The target was an SDR family oxidoreductase from Chloroflexota: MDIRHKVALITGAAKRVGRALALALAEDGCHVVVHYGRSEEAARQTVADIRAHGVRAWAVSADLGDEAALKTLVPFALQEGGRLDILINNASIFPPEDFLSADPDTWERVMRVNLKAPFLLSQAFARALPADRPGKIINLLDAVALRPQNHHFAYTISKAALASLTQATAHALAGRNIQVNGIALGAILPNINDDPALFERLAARIPAGRTGSPQDVVNAMRYLLRDADYVTGEIIRLDGGRHLV

The starting binder was a nanobody, numbered sequentially along its chain: QVQLVESGGGLVQAGGSLRLSCAASGRISSNSTMGWFRRAPGKEREFVATIFWSSGTTFYTDSVKGRFTISRDHAKNTVSLQMNSLRPEDTAVYYCAAKEGDFFVLRPSQYDYWGQGTRVTVSA

Structure prediction before any mutation:
């Protein structure tokens, strides 16, 4: 669809991949609601940079594991933006734990943030969208959703479940002119606490011979939003072929 | 640099109404967010309502939707909370708060300025 003058809500949009997606939408003439958890200064900078592209932007803080806070996001976007056309579920948490060390409370929080929040936001988005208006939902997934591992066990399960949710939601919303797709990310950015040398060693295990970049994610998002109205329930693997080895 | 003073609290019977007022001394910037919070006995402060100073956009916690109305008056430099159909569960100290920036925030720790509070008691 034409995304100029449209309104997008991006979860986890203050930093990293979420910020890159938000800035690309701003460059394309889209207004952006920047959701963040606790990174207020990063959110302030991202909003300022979006507005520098000549579009409107807003920041909203919510703990996505808190259902009361979560429920404010779609109404906020509608009231401030006048419409909401695009939902990007990008926020997630990534606690380090194995199967035997996984804590039940951490498990519940991972499922609330990584799975239930995308479900509730997608439901609220679809209910608010006028029946004669097109809409887009993109879920940021992980290559581990299709190749599960013991490390980050709850996260891995949550992303596998989100892949299924993407397809089920796409089926439910196809008659509403809402496309629902996923981008399954490989190695795009190092984790904040990781040794950069470890991230570089990942490139040797990737058939493409390199890690990805936020621009690779931007390109996939732009395709799904602008040129993919007949694509729904699809998951694009953005991993340089790593899923093949 | 902003001082907030609440007024309008008191004792009211269930089903009654009160209007809280928050007077701000000092300049409220056009990109501020104003809010009402409350603290019931034995509980932590919780979000009640918020309003963007410039746009007038409002949000409410679920338990007060349809009963409470937040409003602002630029000329008087005030924020008000009209509380209708009051219930015993609404008994709390009510606090006015302000945050610099067009940021929608729900946690008390995210607000920069606080009033001293006004007590509301709703009797059965």
């Amino acid at each position: 669809m034409d995304i100029r003058h449209k309104v997008a809500l991006i979860t986890g949009a203050a930093k990293r991949v979420g910020r890159a997606l938000a800035l690309a939408l701003a460059e394309d003439g889209c207004h952006v609601v920047v959701h963040y958890g606790r990174s207020e200064e990063a959110a302030r900078q991202t909003v300022a940079d979006i507005r520098a592209h000549g579009v409107r932007a807003w920041a909203v803080s919510a703990d996505l594991g808190d259902e009361a806070a979560l429920k404010t996001l779609v109404p906020f976007a509608l009231q401030e933006g006048g419409r909401l056309d695009i939902l990007i579920n990008n926020a997630s948490i990534f606690p380090p734990e194995d199967f035997l060390s996984a804590d039940p409370d951490t498990w519940e929080r991972v499922m609330r943030v990584n799975l239930k929040a995308p479900f509730l936001l997608s439901q609220a988005f679809a209910r608010a969208l006028p029946a004669d208006r097109p809409g887009k939902i993109i879920n940021l997934l992980d290559a581990v959703a299709l190749r599960p591992q013991n490390h980050h066990f709850a996260y891995t399960i949550s992303k596998a479940a989100l892949a299924s949710l993407t397809q089920a939601t796409a089926h439910a919303l196809a008659g509403r002119n809402i496309q629902v797709n996923g981008i399954a990310l490989g190695a795009i950015l190092p984790n904040i606490n990781d040794d950069p040398a470890l991230f570089e060693r990942l490139a040797a295990r990737i058939p493409a011979g390199r890690t990805g970049s936020p621009q690779d994610v931007v390109n996939a998002m732009r395709y799904l939003l602008r040129d993919a109205d007949y694509v729904t329930g699809e998951i694009i693997r953005l991993d340089g072929g790593r899923h093949l080895v | 640099q902003v001082q907030l003073v609440e007024s309008g609290g008191g004792l009211v019977q269930a089903g009654g109404s009160l209007r809280l007022s928050c007077a701000a001394s000092g300049r409220i910037s056009s990109n501020s967010t104003m809010g009402w919070f409350r603290r019931a006995p034995g509980k932590e402060r919780e979000f009640v309502a918020t309003i963007f100073w410039s746009s007038g956009t409002t949000f409410y916690t679920d338990s007060v939707k349809g009963r409470f109305t937040i409003s602002r008056d630029h000329a008087k430099n005030t924020v008000s909370l009209q509380m209708n159909s009051l219930r015993p569960e609404d008994t709390a100290v009510y606090y006015c708060a302000a945050k610099e920036g067009d940021f929608f925030v729900l946690r008390p720790s995210q607000y920069d300025y606080w009033g001293q509070g006004t007590r509301v008691t709703v009797s059965a």

All structures and binding outcomes were computed, and none was measured experimentally.

The first candidate carried G101T in CDR3, and predicted binding was greatly reduced relative to the starting design. Binder G101 had made no consistent contact with the target, and with threonine the nanobody could not be placed reliably. A β-branched residue may have restricted the loop in this sequence background, but the contacts did not explain the loss.

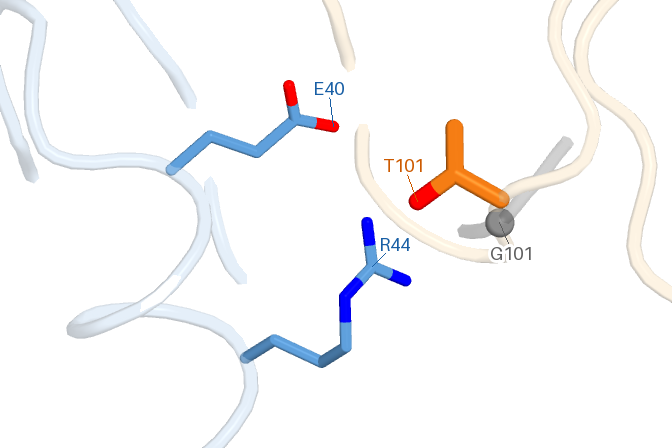
Binder mutation G101T with target E40 and R44, showing the old side chain in gray, the new one in orange and target residues in blue. Here and below, any dashes link polar atoms that lie close in one sampled model; the text follows the consensus of the predictions, so the two can differ.

With R107S in CDR3, predicted binding was improved. Binder R107 had lain near the similarly charged target R38, whereas serine hydrogen-bonded to the backbone of target D63, probably exchanging repulsion for a favorable polar contact. The pose shifted: the backbones of binder T58 and D102 gained hydrogen bonds to target Q79 and E40, respectively, although D102 also brought its negative charge near E40. Binder F52 left target F76 and E80, and binder T57 stopped packing against target Q79. This candidate became the incumbent, the design on which subsequent mutations were made.

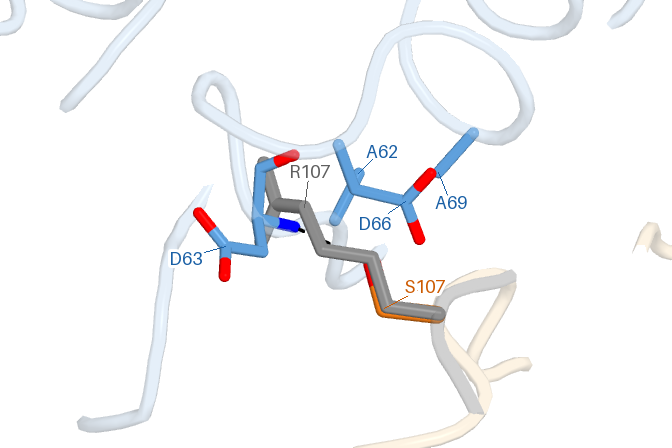
R107S with target A62, D63, D66 and A69, the old binder superimposed on the new pose.

The next candidate combined D102E and Q110D in CDR3, which sharply reduced predicted binding. Binder D102 had formed a salt bridge with target R44, and binder Q110 had hydrogen-bonded to target S61 and the G37 backbone. No dependable complex emerged. Glutamate kept the charge but added length, while aspartate shortened position 110 and removed its side-chain hydrogen-bond donor, so either could have disturbed these contacts.

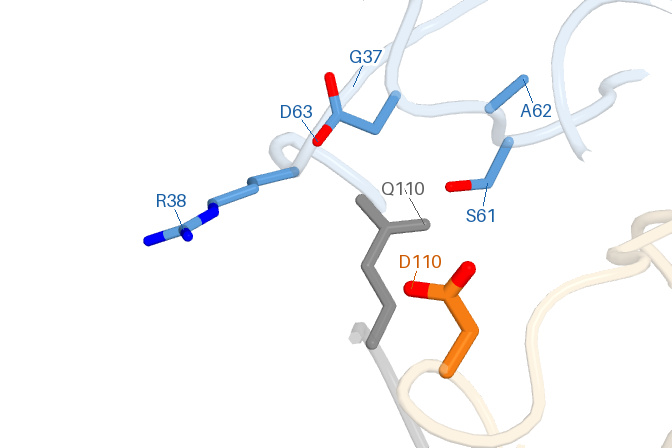
Q110D beside target G37, R38, S61, A62 and D63.

Pairing F59H in CDR2 with Q110Y also left predicted binding greatly reduced. Binder F59 had rested against T72, P75, F76 and Q79 on a target helix, and the variant had no well-defined binding mode. The more polar histidine may have suited that surface poorly, or tyrosine may have been too bulky to reproduce the glutamine's hydrogen bonds.

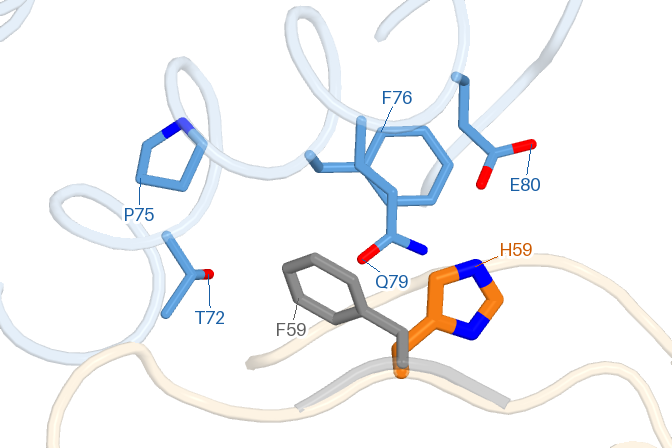
F59H with target T72, P75, F76, Q79 and E80, the variant overlaid on the incumbent's pose.

When G101R and F104L were introduced in CDR3, predicted binding was reduced. Glycine had only grazed target E40, whereas arginine packed against target E40 and R44 and formed salt bridges with E40 and E41, at the price of nearing the positive charge of R44. Leucine retained the phenylalanine's backbone pairing with target S61 and contact with F76, adding a backbone hydrogen bond to target A59 and packing against V60. In the shifted pose, however, binder F59 lost target Q79, and binder D102 lost its backbone hydrogen bond to target E40. These costs may have outweighed the new contacts.

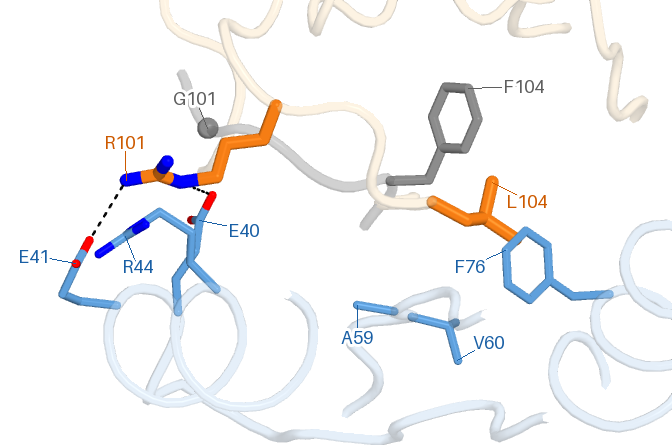
F104L and G101R among target E40, E41, R44, A59, V60 and F76.

G101Y was tested alone and strongly reduced predicted binding. In place of a complex in which glycine lightly touched target E40, no reliable arrangement was found. An aromatic ring was perhaps difficult to accommodate in this part of the loop.

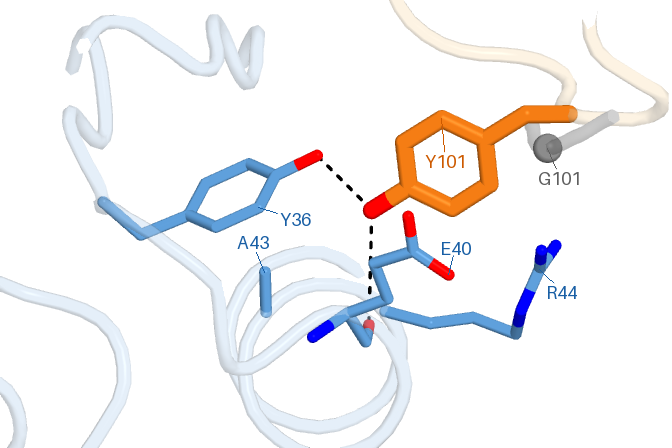
G101Y near target Y36, E40, A43 and R44.

For S107F, predicted binding was again greatly reduced. Binder S107 had hydrogen-bonded to the backbone of target D63, and the phenylalanine variant lacked a credible pose. Loss of the hydroxyl, together with added bulk beside a polar target loop, was a plausible cause.

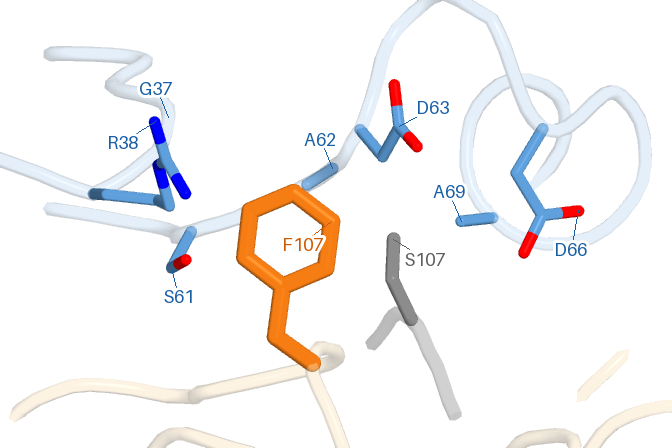
S107F with target G37, R38, S61, A62, D63, D66 and A69.

The adjacent CDR3 mutations F103W and F104I produced a large reduction in predicted binding. Binder F103 had nestled among target Y36, E40, A43, R44 and A59, while binder F104 had lain against target F76. The variant's placement was uncertain. Tryptophan may have overfilled the site, or the branched isoleucine may have fitted poorly beside the target strand, but their effects could not be separated.

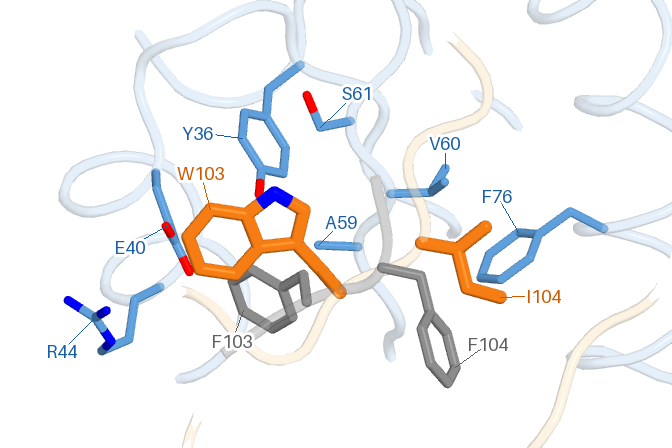
F103W and F104I overlaid on the incumbent's pose, with target Y36, E40, R44, A59, V60, S61 and F76.

A candidate bearing F103V and Q110L likewise showed much reduced predicted binding, and no trustworthy complex was obtained. Valine was probably too small to cover the surface occupied by the phenylalanine ring. Leucine, although similar to glutamine in size, lacked the amide for hydrogen bonding to target G37 and S61.

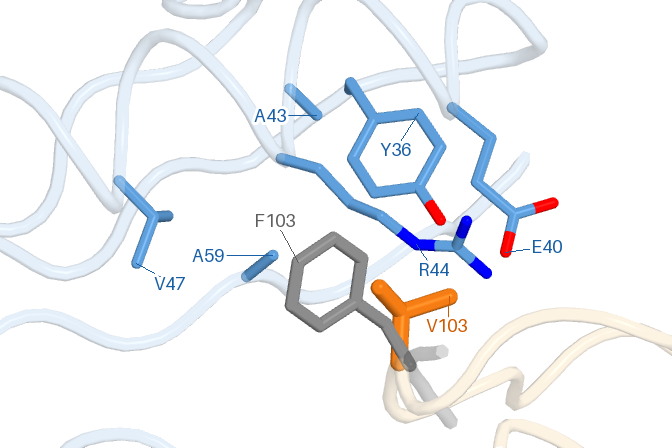
F103V among target Y36, E40, A43, R44, V47 and A59.

With E100D and G101P in CDR3, predicted binding was reduced. Both original residues had made only marginal contact with target E40. Binder D100 now formed a backbone hydrogen bond to target R44, and the proline lay against target E40 and R44. The nanobody shifted, bringing its T57, F103 and F104 into new contact with target E80, V47 and A59, respectively. As with G101R and F104L, though, binder F59 lost target Q79 and binder D102 lost its hydrogen bond to target E40, suggesting that local gains did not compensate for the altered pose.

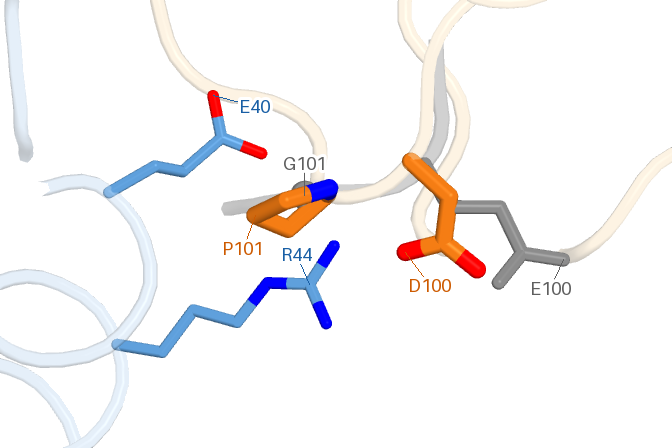
G101P and E100D with target E40 and R44, the old binder superimposed on the new pose.

F103V was then combined with L106F in CDR3, and predicted binding was severely reduced. Binder L106 had paired its backbone with target S61 and set its side chain against target V60 and T72. The variant could not be positioned with confidence. A ring at 106 might have crowded the backbone pairing, although removal of the ring at 103 could also have accounted for the result.

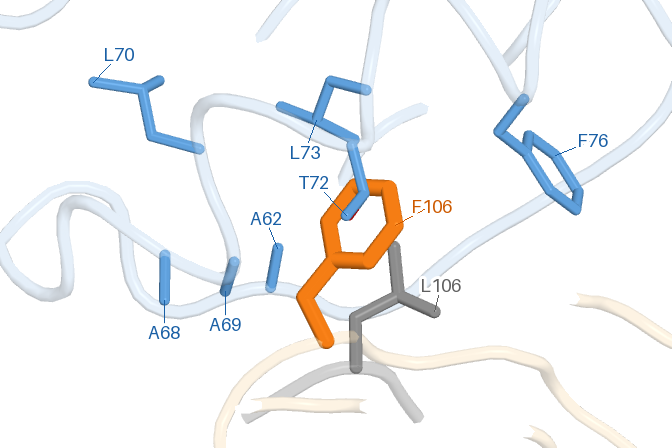
L106F overlaid on the incumbent's pose, with target A62, A68, A69, L70, T72, L73 and F76.

Introducing S107L with Q110E greatly reduced predicted binding and left the binding mode unresolved. Leucine offered no hydroxyl to the backbone of target D63. Glutamate preserved the shape of binder Q110 but replaced its amide with a negative charge, so both mutations removed side-chain hydrogen-bond donors that this region probably required.

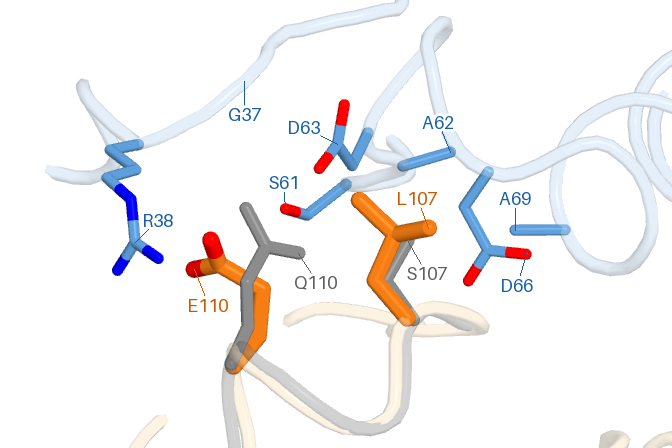
Q110E and S107L overlaid on the incumbent's pose, with target G37, R38, S61, A62, D63, D66 and A69.

T33I in CDR1 together with G101V improved predicted binding. Neither threonine nor isoleucine at binder position 33 made a persistent target contact, while valine packed against target E40, which glycine had merely brushed. Binder D102 lost both its backbone hydrogen bond and its unfavorable charge proximity to target E40, and binder F103 also lost contact with that residue. The gain could have come from the valine packing, relief of repulsion or an indirect effect of isoleucine. Both mutations joined R107S in the new incumbent.

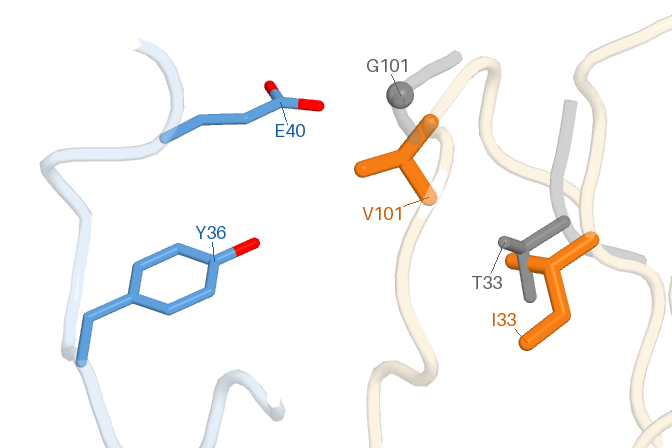
G101V and T33I with target Y36 and E40.

On this background, V101F with S107N sharply reduced predicted binding. Binder V101 had contacted target E40 and binder S107 had bonded to the backbone of target D63, but the variant yielded no convincing complex. The result echoed G101Y in suggesting poor tolerance of a ring at 101, though asparagine may also have been too long to replace serine.

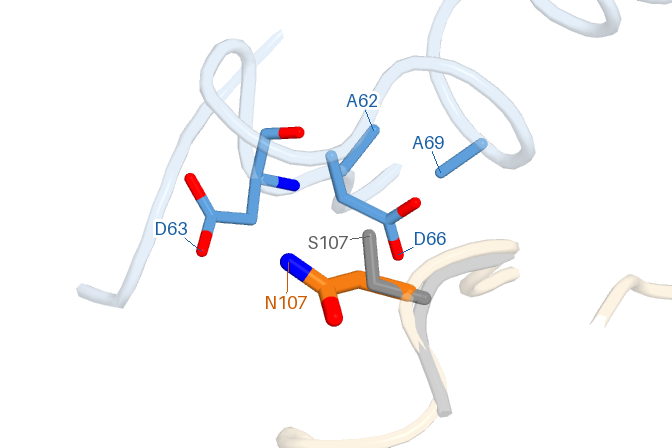
S107N overlaid on the incumbent's pose, with target A62, D63, D66 and A69.

For F103N with L106Y, the reduction in predicted binding was also large. Binder F103 had contacted target Y36, A43, R44 and A59, and binder L106 had contacted target V60 and T72; no new contacts could be assigned reliably. A small polar amide probably replaced the ring poorly, and tyrosine may have exceeded the space available to leucine.

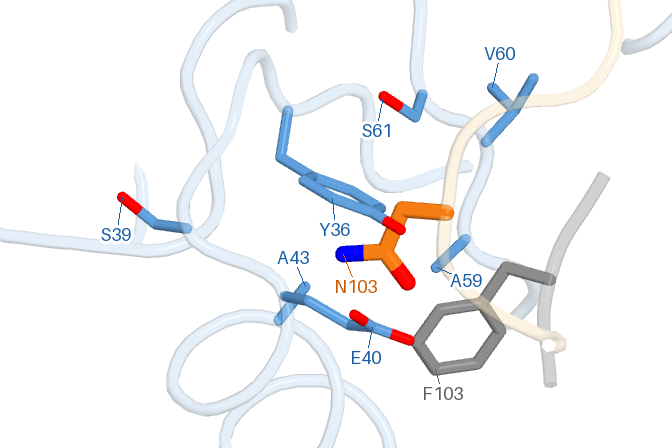
F103N overlaid on the incumbent's pose, with target Y36, S39, E40, A43, A59, V60 and S61.

With V101T and P108A in CDR3, predicted binding was improved, and both mutations were retained. Threonine kept the branched shape of valine but exchanged packing against target E40 for a hydrogen bond. Binder F103 regained its contact with target E40, and binder D102 recovered its backbone hydrogen bond to that residue, along with the charge repulsion. Binder position 108 only skimmed target D66 as either proline or alanine. The new hydrogen bond was a plausible contributor, but removing proline might also have relaxed the loop. Because threonine at 101 had been strongly unfavorable in the starting design, its effect appeared to depend on the surrounding sequence.

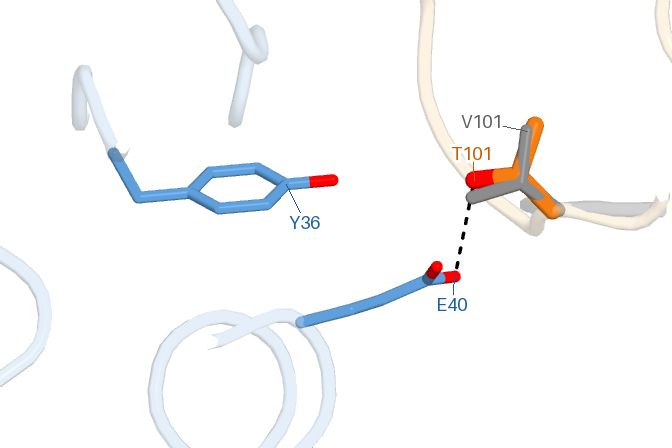
V101T beside target Y36 and E40.

This candidate, carrying T33I, G101T, R107S and P108A, was the best overall, with predicted binding greatly improved over the start and a confidently modelled interface: QVQLVESGGGLVQAGGSLRLSCAASGRISSNSIMGWFRRAPGKEREFVATIFWSSGTTFYTDSVKGRFTISRDHAKNTVSLQMNSLRPEDTAVYYCAAKETDFFVLSASQYDYWGQGTRVTVSA

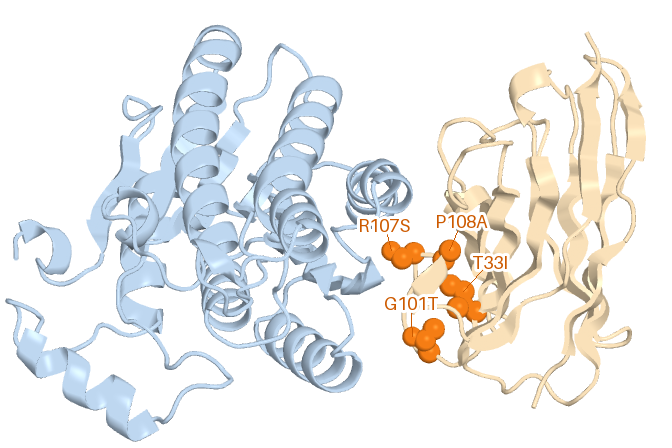
The whole final complex, with the target in pale blue, the binder in pale orange and side chains that differ from the start as orange spheres.

Overall, the predictions favored a binder whose CDR3 paired with the target strand at S61 through the backbones of F104 and L106, with hydrophobic side chains covering the neighboring surfaces. Binder F103 occupied the site around target Y36, A43 and R44, binder F104 met target F76, and binder L106 lay against target V60, T72 and L73. Binder F59 covered the target helix from T72 to Q79, supported by binder F47, T58 and D62. Among the binder's polar positions, the preferred combination was threonine at 101 for target E40, aspartate at 102 for target R44, a small hydroxyl-bearing serine at 107 for the target D63 backbone, and glutamine at 110 for target G37 and S61.

The predictions disfavored aromatic residues at binder position 101, and arginine or bulky hydrophobic residues at 107. Every candidate that replaced binder F59, D102, F103, F104, L106 or Q110 also fared worse, although these mutations always came in pairs and their individual costs remained uncertain. The favored designs kept those residues intact and placed small, uncharged side chains at binder positions 101 and 107.